The starting design is an 80-residue minibinder set against the copper chaperone CopZ, with two of its helices lying across the target's strands.

Target sequence: MIGIFKTNIRSHQEKQAMIQAITSSFTVASCHVDLDDCDRVLRIGDLQVAENIIIDFVQKQGFLCEVLE

Starting binder sequence: SNYEEIEVIIKDVEVKGKIVSFKINGTPHTVSKKELREHVENLGFPDMELASLVLYNLIKAMKKGAPDEIRIIKYIPPAQ

In silico complex, binder last:
């Protein structure tokens, strides 16, 4: 399934670290962070776990994360 | 190069209550907000990144008011 999340990821360093953490820990087809978006959107293609697992994972990295409604 | 160009044009995004309507490459779609992700997943895009871009742009159009047109171009490498 597609995962679309609001975050507070702000820098290229934080973006790259989060993408690497997610792609190392989960099987996904794609993972991007849209830093120019006001919601700092984390976008995951072919997510194979429940959304709350991603939310908890991102929160453990020190960032806000919730499903973008 | 042998890359395939895929163009997705999203137009006429309109939200009425719990229902969103839009056109993808001229084809009309009407779906509840609740079912929007599943609907997009089932449209048969060639990869999940393109599908995720379409869903992302629909969500943004719903939140910010619809632009006249959203154009997504993706280049897909040839099959190996």

The structures and binding effects described here come from prediction, so they are plausible estimates and not measurements.

The binder's second helix supplies most of the interface. Its Met48, Leu55 and Ile59 cover a hydrophobic patch formed by the target's Ile2, Ile4 and Leu68, while its Ser52, Leu53 and Tyr56 gather around target Arg43. Binder Glu49 hydrogen-bonds to target His32, and binder Tyr56 and Lys60 both engage Asp37 in an acidic target loop. From the first helix, Arg37 and Glu41 reach the target's N-terminus.

## Design 1: R37Y, E49R, Y56M

Three polar anchors change together. Binder Arg37 forms a salt bridge with target Glu51, Glu49 meets target Ser30 and His32, and Tyr56 lies against target Asp37, Val41 and Arg43. The design is far inferior to the start by the score, so the start remains the incumbent. No reliable pose emerges. Losing several polar interactions at once is a plausible cause, but no single mutation can be blamed.

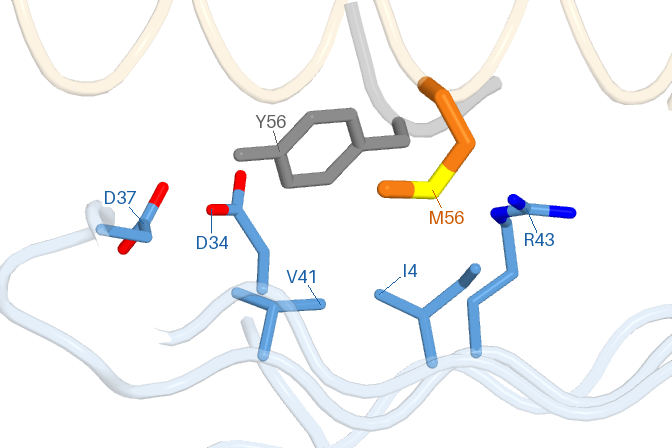
Y56M near target Asp37, Val41 and Arg43, with the old side chain in gray, the new one in orange and target residues in blue. Throughout, dashed lines are the polar contacts of just the one model drawn; the text counts only contacts that most of the models share.

## Design 2: Y3E, L55V

Binder Tyr3 sits in a loop with no lasting target contact, and Leu55, in the second helix, touches target Ile2 and Ile4. The modelled interaction gets stronger, and this design becomes the incumbent.

The shorter Val55 touches only target Ile2. Binder Arg37 trades its hydrogen bond to the backbone of target Ile2 for one to that of Leu68. Binder Glu41 shifts to the backbone of target Met1 and approaches the like-charged Asp46. A smaller residue at 55 may let the helices settle differently, although its effect cannot be separated from that of Y3E.

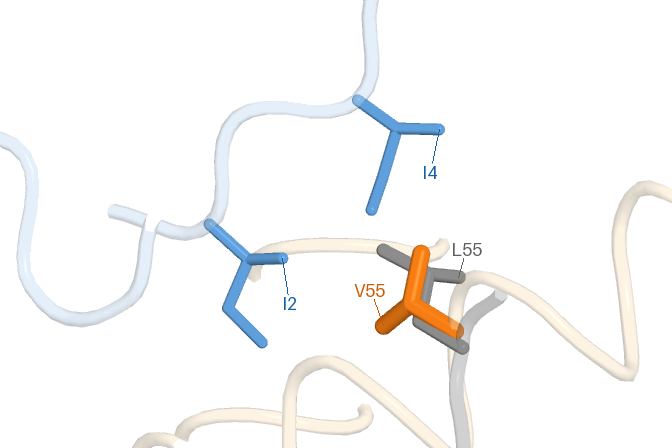
L55V beside target Ile2 and Ile4.

## Design 3: T27V, R37K

Binder Thr27 is a strand residue outside the interface, while Arg37 bonds to the backbone of target Leu68. By the score the design is about level with the incumbent, which stays. Lys37 forms a salt bridge with target Glu51, suggesting that another long, positive side chain can compensate by finding a different partner.

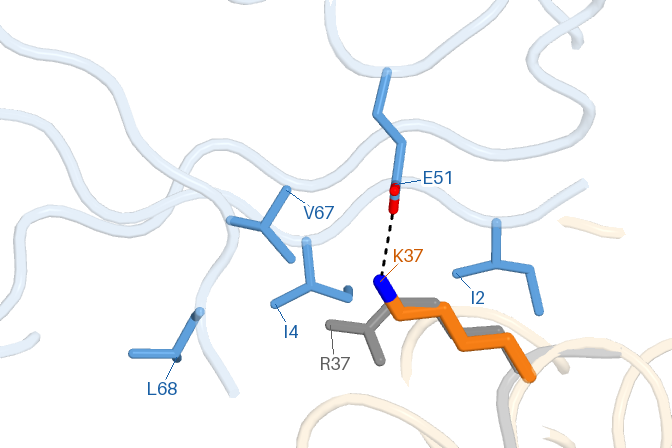
R37K with target Ile2, Glu51 and Leu68.

## Design 4: E3Y, T30I, V55Y

Neither Glu3 nor the strand residue Thr30 of the binder holds a target contact, and Val55 rests on target Ile2. The modelled interaction weakens, and the mutations are dropped. Tyr55 reaches both Ile2 and Ile4 of the target, and binder Arg37 and Glu41 resume their original backbone hydrogen bonds. This reversal fits the idea that bulk at 55 favors the earlier seating, though position 3 has also reverted.

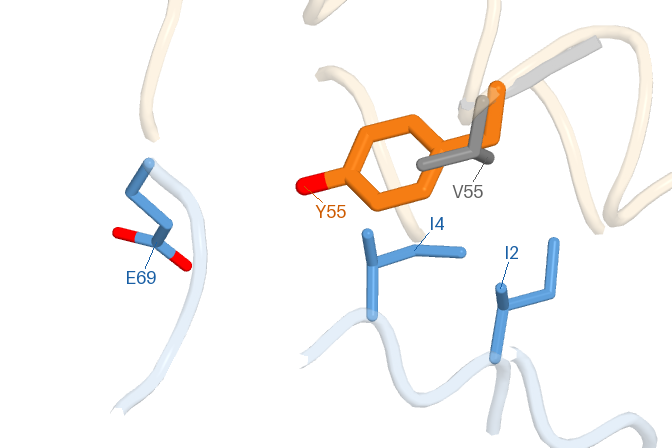
V55Y near target Ile2, Ile4 and Glu69.

## Design 5: R37F, Y56I

Hydrophobic residues replace binder Arg37, which bonds to the target's Leu68 backbone, and Tyr56, which bonds to target Asp37 and leans on Val41 and Arg43. The result is far inferior to the incumbent by the score. The binder cannot be placed with confidence, perhaps because neither new side chain can supply the lost hydrogen bonds.

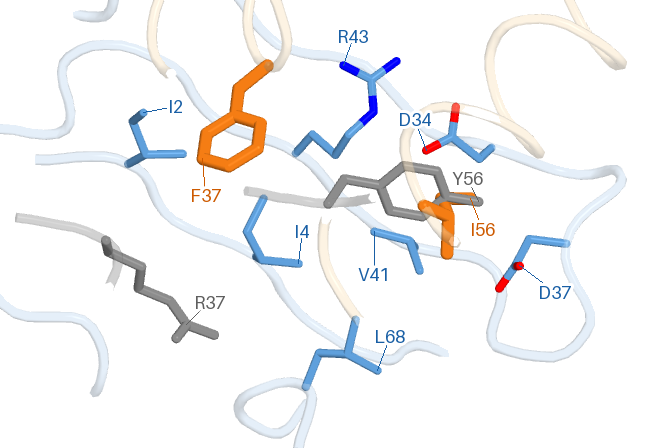
Y56I and R37F with target Asp37, Val41, Arg43 and Leu68.

## Design 6: M48V, S52E

Binder Met48 spreads over target Ile2, Ala29, Gly45 and Asp46, and Ser52 hydrogen-bonds to target Arg43. This pair makes the modelled interaction weaker and is not kept.

Glu52 gains a salt bridge with target Arg43 and hydrogen bonds to Ser30 and the Gly45 backbone. However, Val48 retains only target Ala29 and Gly45, and binder Glu49 and Leu53 lose packing. The new polar contacts apparently do not repay the looser fit.

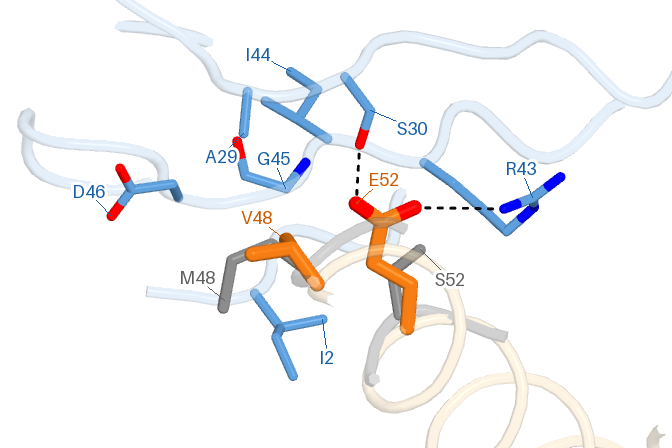
S52E and M48V among target Ile2, Ala29, Ser30, Arg43 and Gly45.

## Design 7: S52L, V55Y

Larger side chains replace binder Ser52, which sits against target Arg43, and Val55, which sits against target Ile2. The modelled interaction is much weaker than the incumbent's. With no dependable pose to inspect, crowding at the center of the interface is only a likely explanation.

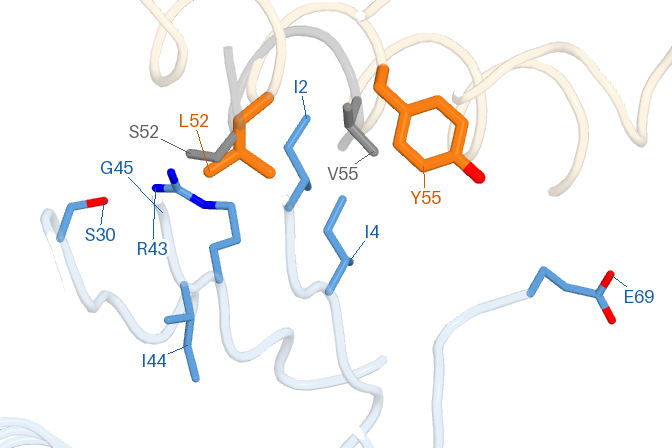
S52L and V55Y near target Ile2, Ile4 and Arg43.

## Design 8: R37Y, M48V, E49Y

In the incumbent, Arg37 holds the target's Leu68 backbone, Met48 covers the area around target Ile2 and Gly45, and Glu49 touches target Ser30. By the score, the triple mutant is far inferior and is set aside. It yields no trustworthy pose. Exchanging flexible, charged residues for rings while shortening Met48 may remove too much complementarity.

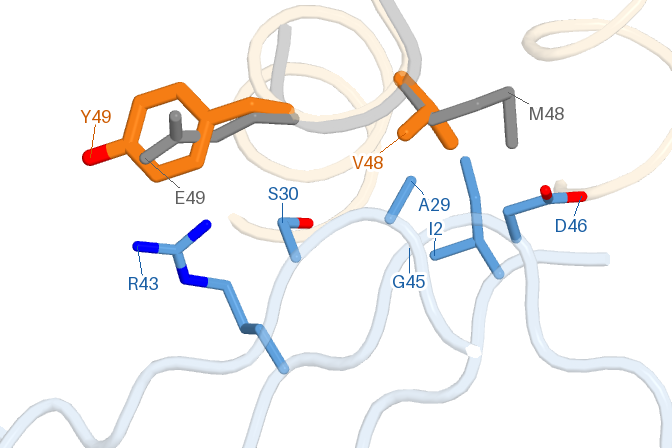
M48V and E49Y with target Ala29, Ser30, Arg43 and Gly45.

## Design 9: E49R, K63M

Both sites lie on the binder's second helix, with Glu49 against target Ser30 and Lys63 against target Leu68. The design is superior by the score and takes over as the incumbent.

Met63 lies against target Leu68 and Glu69, plausibly extending the hydrophobic face of the helix. Arg49 still touches target Ser30 but brings a positive charge close to Arg43. That makes K63M the likelier source of the gain, though it is not tested alone.

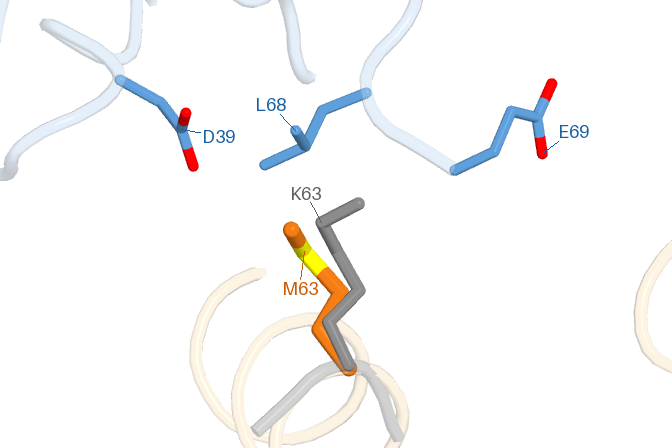
K63M near target Asp39, Leu68 and Glu69.

## Design 10: S52Y, M63V

Binder Ser52 now only grazes target Ile2, Ile4, Ser30 and Arg43, while Met63 covers target Leu68 and Glu69. The modelled interaction becomes much weaker, leaving the incumbent in place. Val63 keeps the same partners, but Tyr52 reaches target Ile2, Gly45 and Asp46, the binder shifts, and its Met48 loses target Ile2. The ring probably intrudes on space that Met48 uses.

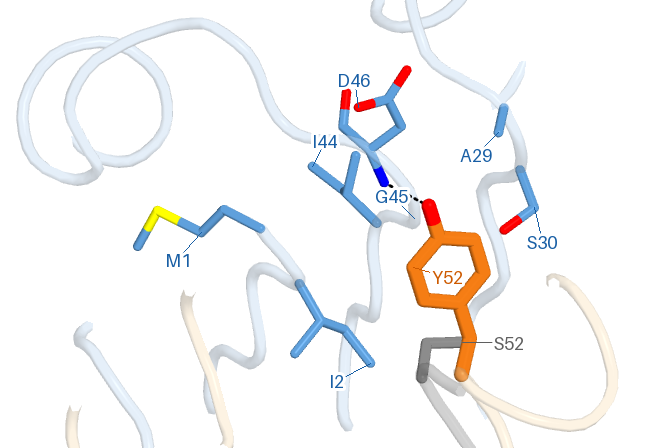
S52Y beside target Ile2, Gly45 and Asp46.

## Design 11: R49E, K60S

Binder Arg49 lies near target Ser30 and Arg43, and Lys60 forms salt bridges with target Asp37 and Asp39. This design proves far inferior to the incumbent by the score, and its placement is uncertain. Since earlier incumbents accommodate Glu49, suspicion falls on the loss of the lysine's attraction to the acidic loop.

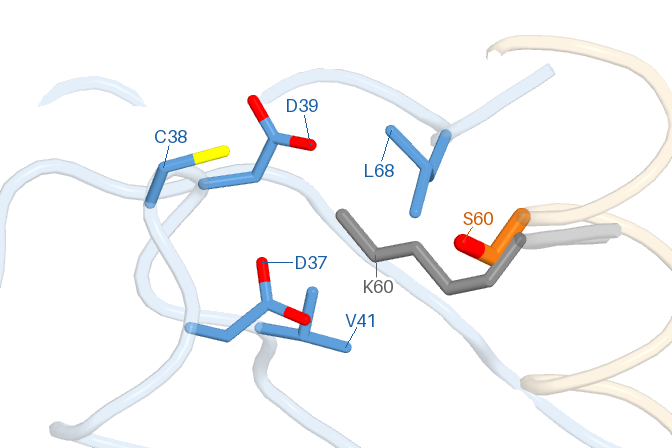
K60S, laid onto the earlier design's pose, near target Asp37, Cys38 and Asp39.

## Design 12: I9E, P46V, R49E

Binder Ile9, in a strand, and Pro46, in a loop, have no persistent target contacts. Arg49 touches target Ser30, close to the like-charged Arg43. Together the mutations strengthen the modelled interaction, and all three pass into the new incumbent.

Glu49 hydrogen-bonds to target Ser30 and His32 and forms a salt bridge with Arg43. Binder Ser52 gains packing against target Ile2, while Met48 lets go of target Ala29. Turning repulsion into attraction is the most direct explanation, although the other two mutations may contribute indirectly.

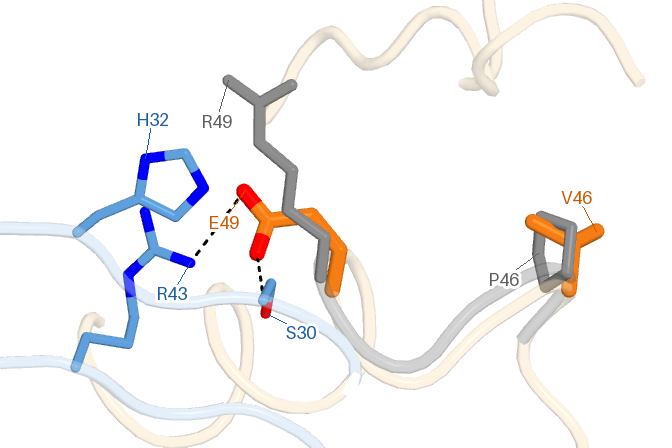
R49E and P46V with target Ser30, His32 and Arg43.

## Design 13: S52Y, K60R

Binder Ser52 fits against target Ile2 and bonds to Arg43, and Lys60 pairs with target Asp37 and Asp39. A much weaker modelled interaction results, and neither mutation is retained. Arg60 preserves the salt bridges and also touches target Leu68. Tyr52 contacts target Ile2, Ile4 and Arg43 but lacks the serine's hydrogen bond. Binder Met48 again loses target Ile2, and Glu49 loses its bond to target Ser30, pointing to bulk at 52 as the likelier problem.

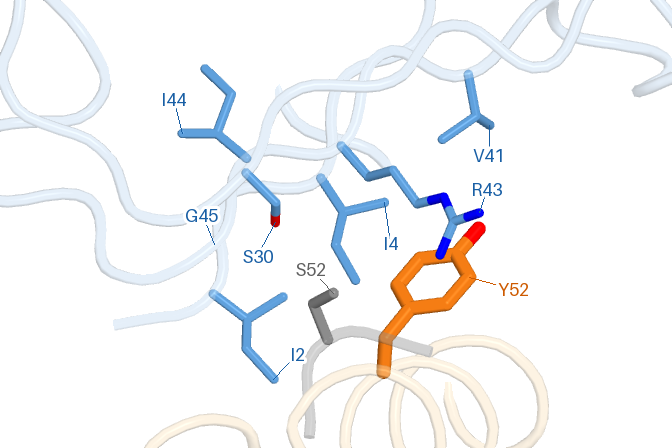
S52Y among target Ile2, Ile4, Ser30 and Arg43.

## Design 14: E14D, T27V, A79P

Binder Glu14 and Thr27 sit in strands and Ala79 in the tail, none in steady contact with the target. The design is inferior by the score, so the incumbent stands. The new residues also stay off the interface, yet binder Glu49 loses its hydrogen bond to target Ser30 and its salt bridge with Arg43. How the mutations would cause this is unclear.

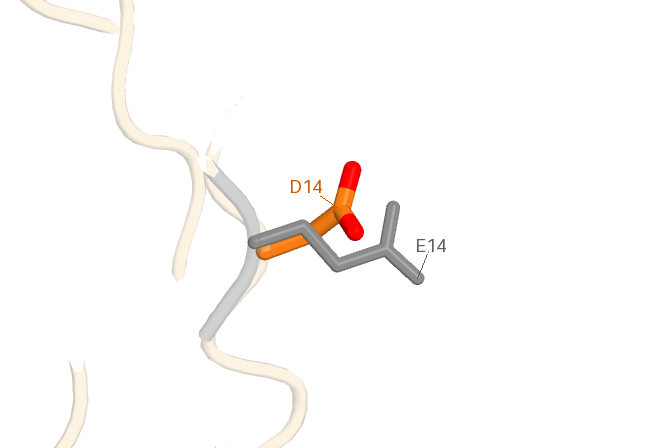
E14D, with no target residue close enough to be drawn.

## Design 15: R37Q, E41K

On the binder's first helix, Arg37 bonds to the target's Leu68 backbone, and Glu41 sits near the like-charged target Asp46. The modelled interaction weakens sharply, and the incumbent is kept. Gln37 moves to target Ile2 and bonds to its backbone, while Lys41 hardly reaches target Met1 and Ile2. Binder Glu49 also loses its bonds to target Ser30 and Arg43. Any relief of repulsion seems outweighed by these losses and the missing charge at 37.

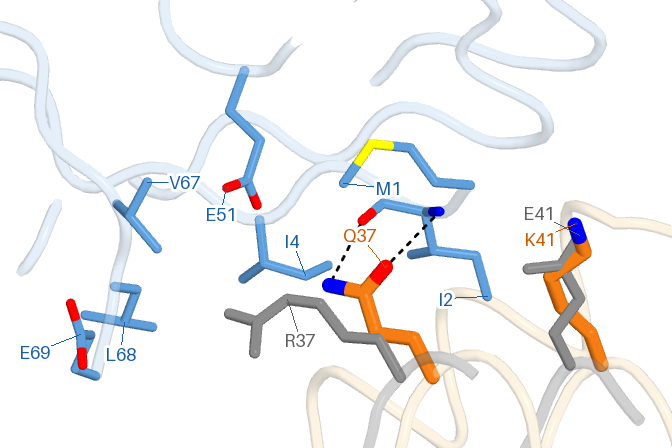
R37Q and E41K near target Met1, Ile2, Glu51 and Leu68.

## Design 16: E14D, K74T

Binder Glu14 and Lys74 are strand residues without stable target partners. By the score, the design is inferior to the incumbent. Neither replacement gains a partner, so the contacts do not explain the result.

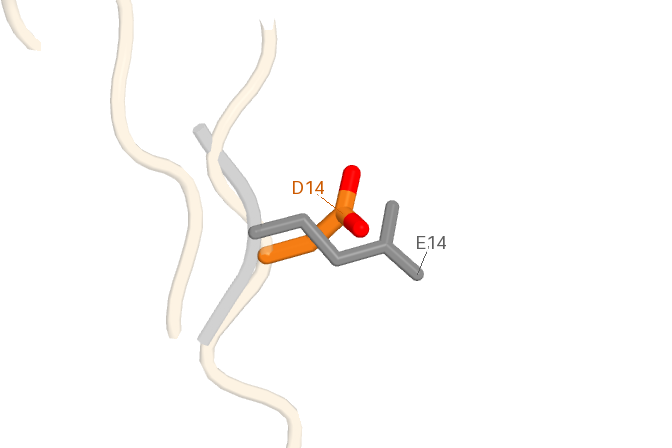
E14D on the binder, with no target residue near enough to show.

## The resulting binder

Design 12 is the best overall and is far superior to the start by the score, with a confidently predicted interface. It carries Y3E, I9E, P46V, L55V and K63M, while position 49 has returned to its original glutamate.

Final binder sequence: SNEEEIEVEIKDVEVKGKIVSFKINGTPHTVSKKELREHVENLGFVDMELASLVVYNLIKAMMKGAPDEIRIIKYIPPAQ

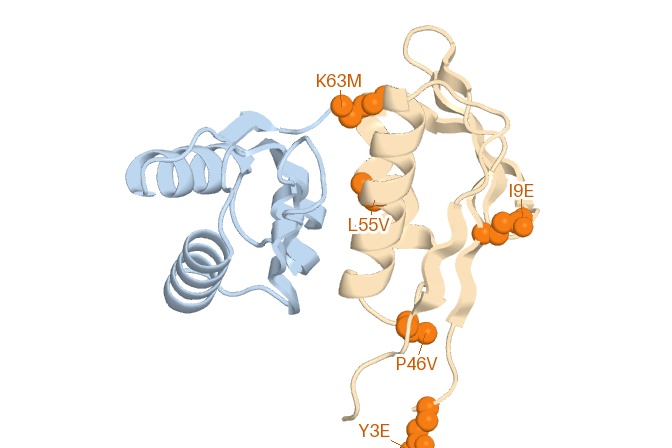
The whole final complex, with the target in pale blue, the binder in pale orange and side chains that differ from the start as orange spheres.

## What CopZ wants from a binder

The predictions favor a helix that covers the target's hydrophobic patch and matches the charges beside it. Binder Met48, a compact Val55, Ile59 and Met63 supply the nonpolar surface over target Ile2, Ile4 and Leu68. Around target Arg43, the favored binder residues are an acidic Glu49, a small, hydrogen-bonding Ser52 and Leu53 for packing. Binder Tyr56 donates hydrogen bonds to target Asp34 and Asp37, and a positive Lys60 pairs with target Asp37 and Asp39. On the first helix, position 37 suits either arginine or lysine.

The predictions disfavor larger residues at binder position 52, an aromatic ring at 55, a shorter side chain at 48, replacement of Tyr56, and loss of the positive charge at 37 or 60. Each of these is inferred from mutations made in combination. Extra contacts at one position tend not to help when neighboring residues lose theirs, and even mutations away from the interface can weaken the modelled interaction.